The target was a Bet v I/Major latex protein domain-containing protein from Euphorbiaceae.

Target sequence: MACSSFGGMSSNGGVQLKIKSSAEKFWQAIVNSTKLFPIAIPSLYTTISPSNSDGTVRVITYGEDSPRIKQSEQQITGKNWPVFSYTVLGGDILKYYASFCGEITITTMDDGTWVKWTWNGMFPNPNNPLDIEVDLDEIAVKTLGKLDDYLLRA

Starting binder sequence: GPPREVRLTRAEFREFVDQFNILRQHDRERAREFLRAFARHLAGPDGEELDLSDPDTLSVRAGGRLVPVPRADEDEEDRRAFRRFRRASRRVQA

All structures and effects on binding described here were predicted by computation, and none was measured.

## Trial 1: position 11

The binder was changed from A to E at position 11, in helix 1, where alanine made no stable contact with the target. The replacement was predicted to be deleterious, and the starting design remained the incumbent (the best design so far). E11 did not engage the target either, so the contacts did not explain the loss.

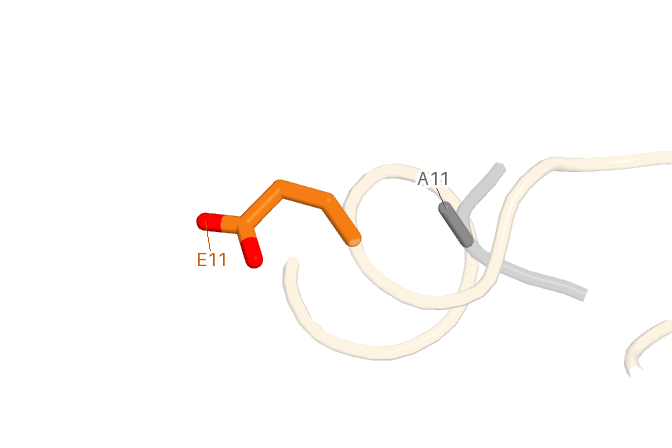
A to E at position 11, with the old side chain gray and the new one orange; target residues, otherwise blue, are too distant to appear. Throughout, dashed lines are the polar contacts of just the one model drawn; the text counts only contacts that most of the models share.

## Trial 2: position 30

The replacement R to Q at position 30 removed a helix 2 arginine that lay against target L94. Computed binding went down, and arginine was retained. Q30 formed a hydrogen bond to the backbone of target L89, which apparently did not compensate for losing the L94 contact or the positive charge.

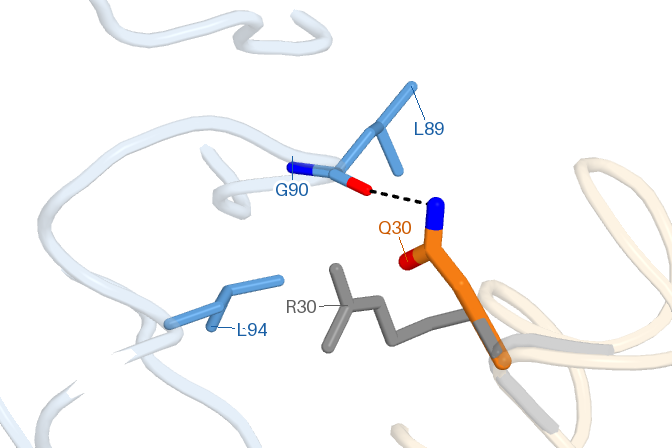
R to Q at position 30, with target L89, G90 and L94.

## Trial 3: position 12

In helix 1, E to I at position 12 replaced a glutamate that touched target F6 and M9. Predicted binding was greatly reduced, and the variant was discarded. It could not be placed reliably on the target, leaving the cause uncertain, although a β-branched side chain may have fitted this helical site poorly.

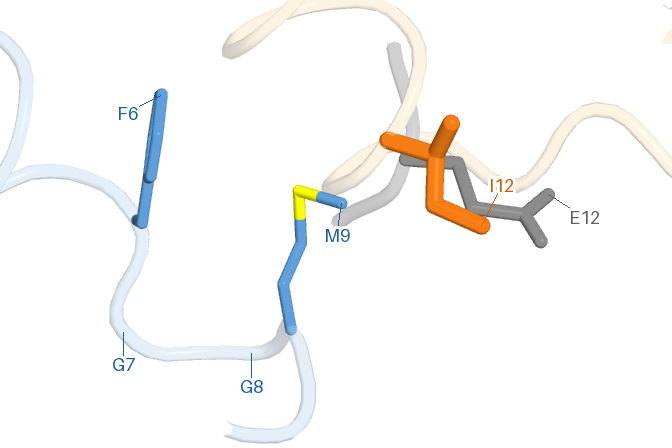
E to I at position 12, with target F6, G7, G8 and M9.

## Trial 4: position 30

The binder arginine beside target L94 was replaced again, with R to I at position 30. This was computed to be highly unfavorable, and the incumbent stood. No dependable binding arrangement emerged. Glutamine and isoleucine are both shorter than arginine and uncharged, suggesting that reach, charge or both mattered here.

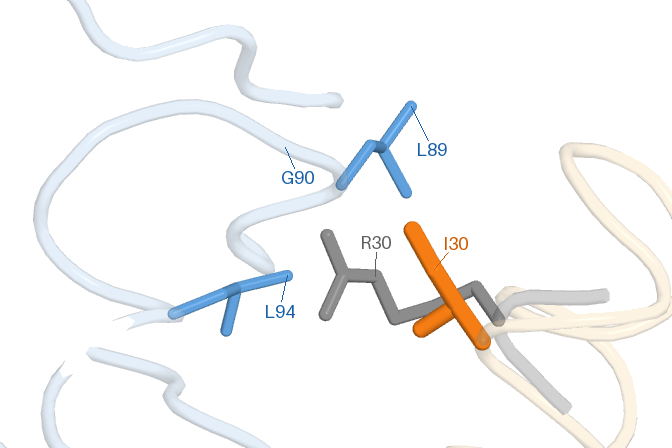
R to I at position 30, with target L89, G90 and L94.

## Trial 5: position 15

The replacement E to M at position 15 altered a helix 1 residue that hydrogen-bonded to target N120 and touched target M122. The variant was predicted to bind more tightly and became the incumbent. M15 kept the M122 contact without the hydrogen bond. Holding a carboxylate beside a nonpolar side chain may have cost more in lost hydration than that bond returned.

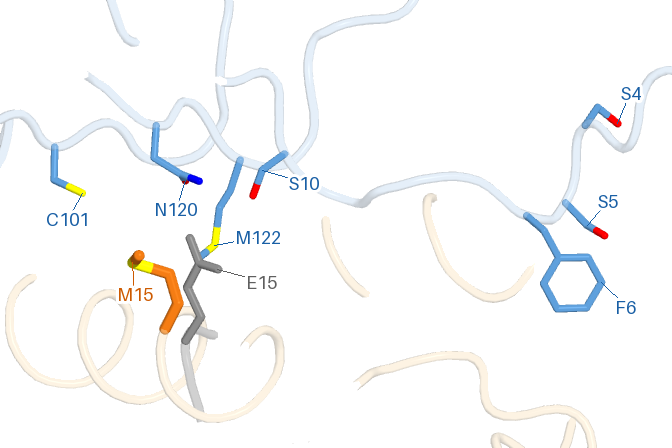
E to M at position 15, with target residues including F6, C101, N120 and M122.

## Trial 6: position 7

A binder loop residue with no persistent target contact was changed, R to Q at position 7. Predicted binding was reduced relative to the M15 incumbent, and the replacement was dropped. Q7 likewise had no regular partner on the target, so direct contacts offered no explanation.

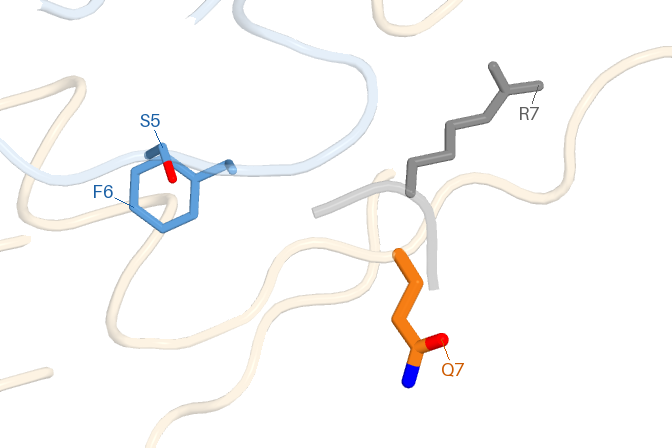
R to Q at position 7, with target S5 and F6.

## Trial 7: position 22

The replacement I to V at position 22 shortened a helix 1 side chain that rested on T87, in a target strand. Computed binding went down sharply, and isoleucine was kept. V22 still touched T87, and binder L8 gained a contact with target F6, but the hydrogen bonds from binder Q19 to target T87 and from binder H26 to target E73 were lost. The extra bulk of isoleucine may have positioned the helix so that these neighboring bonds could form.

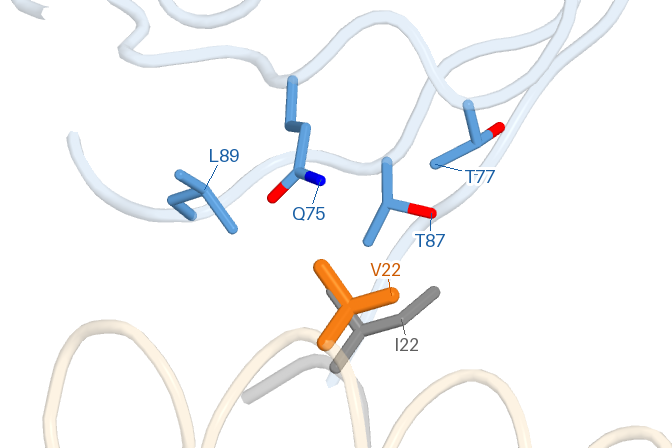
I to V at position 22, with target Q75, T77, T87 and L89.

## Trial 8: position 15

The binder methionine adjoining target M122 was truncated, M to A at position 15. The change was predicted to be roughly neutral, and the incumbent kept M15. A15 touched target F6 instead of M122. Because so small a side chain served about as well, the gain in trial 5 probably owed more to removing glutamate than to any particular fit of methionine.

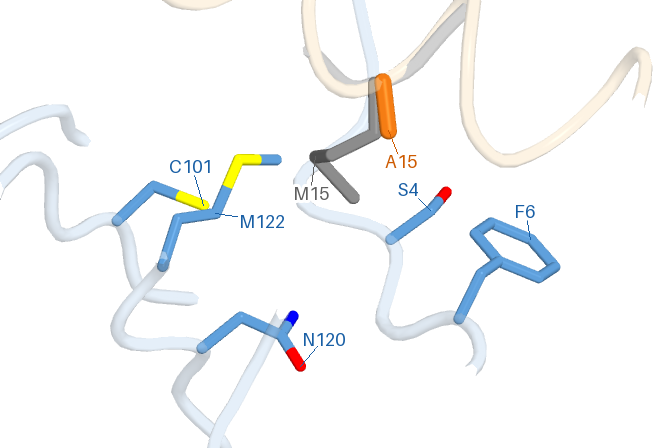
M to A at position 15, with target S4, F6, C101, N120 and M122.

## Trial 9: position 37

In helix 2, A to I at position 37 enlarged a residue that sat against F123, in a target loop. The variant was predicted to bind more weakly and was not carried forward. I37 maintained that contact, and binder R30 gained a hydrogen bond to the backbone of target A98. These contacts did not account for the loss, which may have reflected crowding or the lower helix propensity of isoleucine.

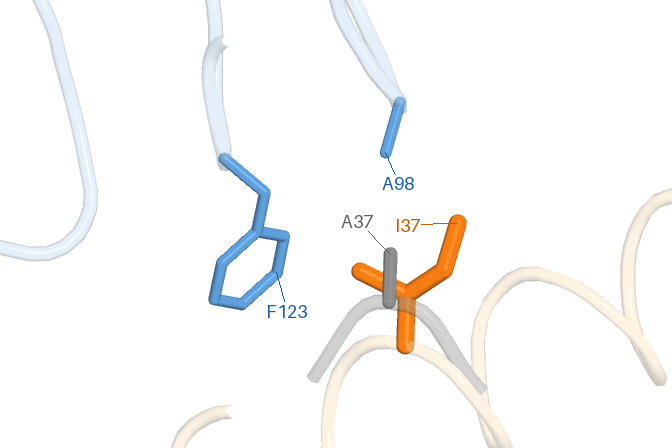
A to I at position 37, with target A98 and F123.

## Trial 10: position 37

The same alanine, next to target F123, underwent the replacement A to K at position 37. This was predicted to be strongly deleterious, so alanine stayed. The modelled complex was too uncertain for contacts to be assigned. Together with trial 9, the result suggested that there was little room beside the aromatic ring and still less tolerance for a long, charged side chain.

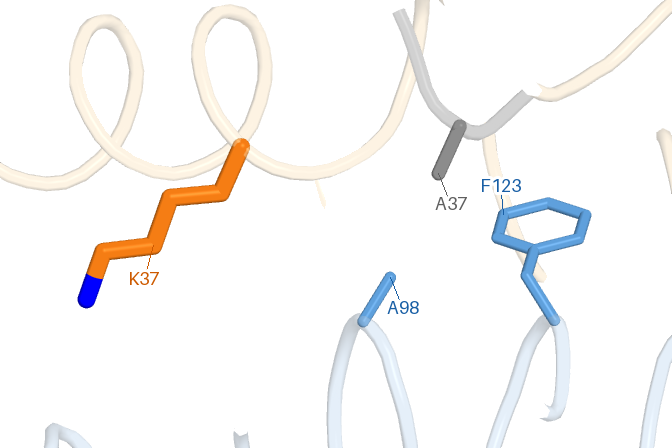
A to K at position 37, with the variant superimposed on the incumbent's pose beside target A98 and F123.

## Trial 11: position 38

The replacement F to L at position 38 removed a helix 2 aromatic ring that also met target F123. It was computed to be unfavorable and was not adopted. L38 still reached F123, but a smaller aliphatic side chain probably matched the target's ring less well than phenylalanine did.

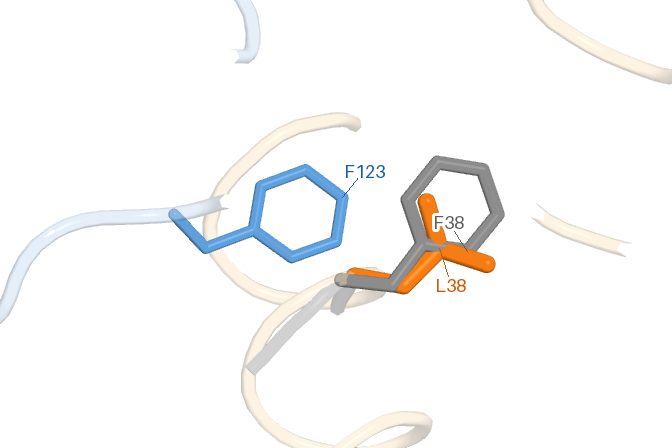
F to L at position 38, with target F123.

## Trial 12: position 26

In helix 1, H to N at position 26 replaced a histidine that hydrogen-bonded to target E73 and leaned on target L89. The variant was predicted to bind much more weakly, leaving the incumbent in place. N26 preserved the L89 contact, and binder Q19 gained one with target M122, but the bond to E73 disappeared. Asparagine can donate hydrogen bonds, yet it was probably too short to reach this carboxylate.

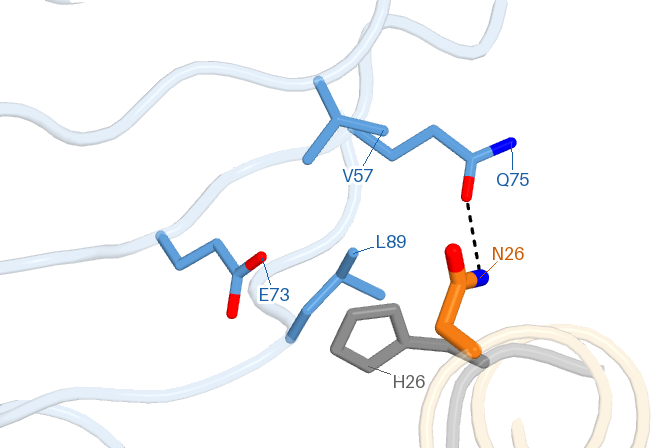
H to N at position 26, with target V57, E73, Q75 and L89.

## Trial 13: position 26

The replacement H to G at position 26 deleted the side chain that engaged target E73 and L89. Predicted binding was severely reduced, and histidine was again retained. The variant had no well-defined placement on the target. Glycine presumably forfeited both interactions and may also have loosened the helix.

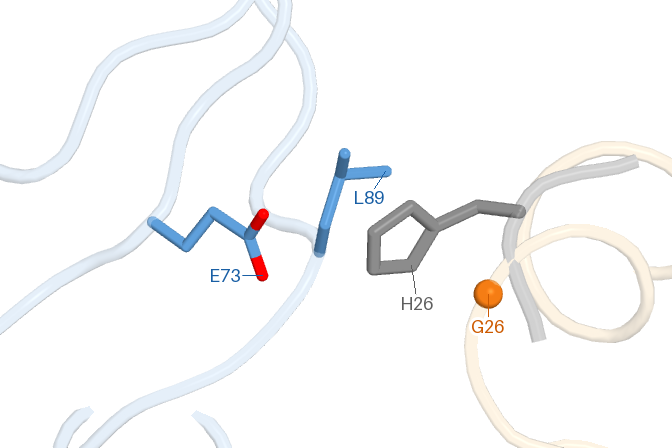
H to G at position 26, with target E73 and L89.

## Trial 14: position 5

A charge was reversed by E to K at position 5, a binder loop residue that touched target F6 in the incumbent. Computed binding went down steeply, and the variant was set aside. K5 made no lasting target contact. Loss of the F6 interaction may have contributed, although its effect could not be separated from that of the altered charge.

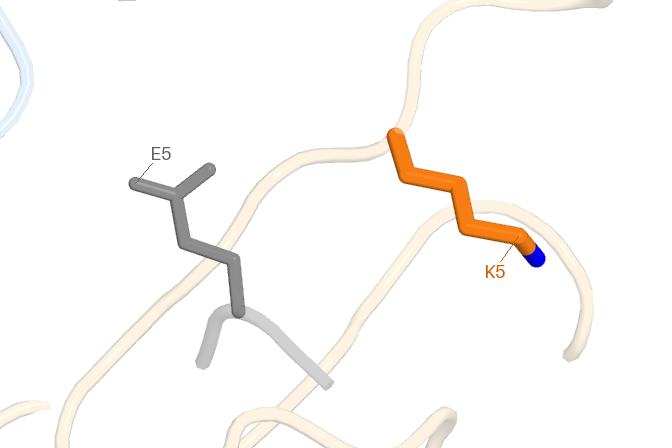
E to K at position 5, with the incumbent superimposed on the variant's pose and no target residue near enough to be drawn.

## Trial 15: position 41

In helix 2, H to F at position 41 replaced a histidine that contacted G8, M9 and F123, all in target loops. Predicted binding was improved, and the variant became the incumbent. F41 touched the same residues, so the likely benefit was a better chemical match, with a nonpolar ring replacing a polar one against methionine and phenylalanine side chains.

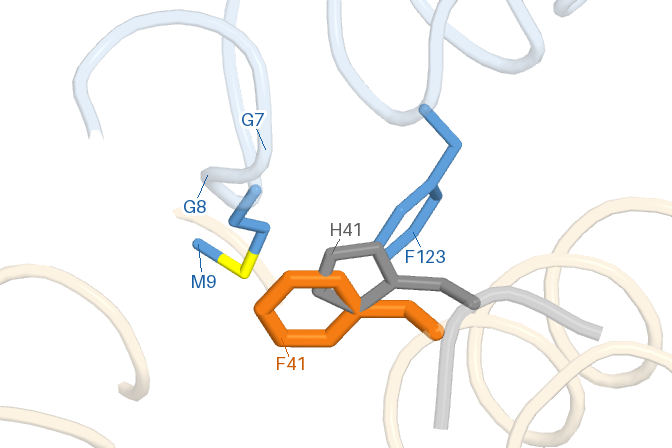
H to F at position 41, with target G7, G8, M9 and F123.

## Final design and predicted preferences

The best design overall carried E to M at position 15 and H to F at position 41. It was predicted to bind far more tightly than the starting design, through an interface modelled with confidence.

Final binder sequence: GPPREVRLTRAEFRMFVDQFNILRQHDRERAREFLRAFARFLAGPDGEELDLSDPDTLSVRAGGRLVPVPRADEDEEDRRAFRRFRRASRRVQA

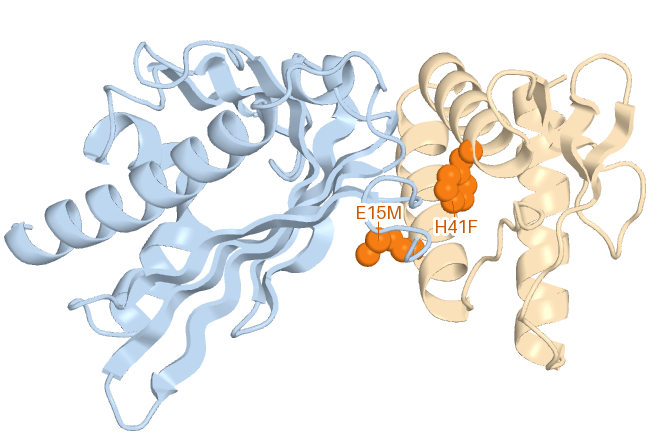
The final complex, with the target pale blue, the binder pale orange and the side chains that differ from the start as orange spheres.

The predictions favored a binder that covered target M9, M122 and F123 with largely nonpolar side chains from two helices. Phenylalanine was preferred to leucine at binder position 38 and to histidine at 41, with a small alanine at 37. Position 15 favored an uncharged residue, either methionine or alanine, over glutamate. Binder F16 and F34 also lay on this patch but were never varied.

Along the target's strands, the predictions favored histidine at binder position 26, within hydrogen-bonding reach of target E73, and isoleucine at 22 against target T87, to which the untested binder Q19 also hydrogen-bonded. Elsewhere they favored a long arginine at position 30, beside target L94, and glutamate over isoleucine at 12, beside target M9.

The changes to avoid, by these predictions, were shorter side chains at binder positions 22, 26 and 30 and added bulk or charge at 37. Positions outside the main interface were not free to vary either, since the charge changes tried at 5, 7 and 11 all reduced predicted binding. Hydrogen bonds alone were a poor guide: new ones appeared in unfavorable variants, whereas both beneficial replacements removed a polar group next to nonpolar target side chains.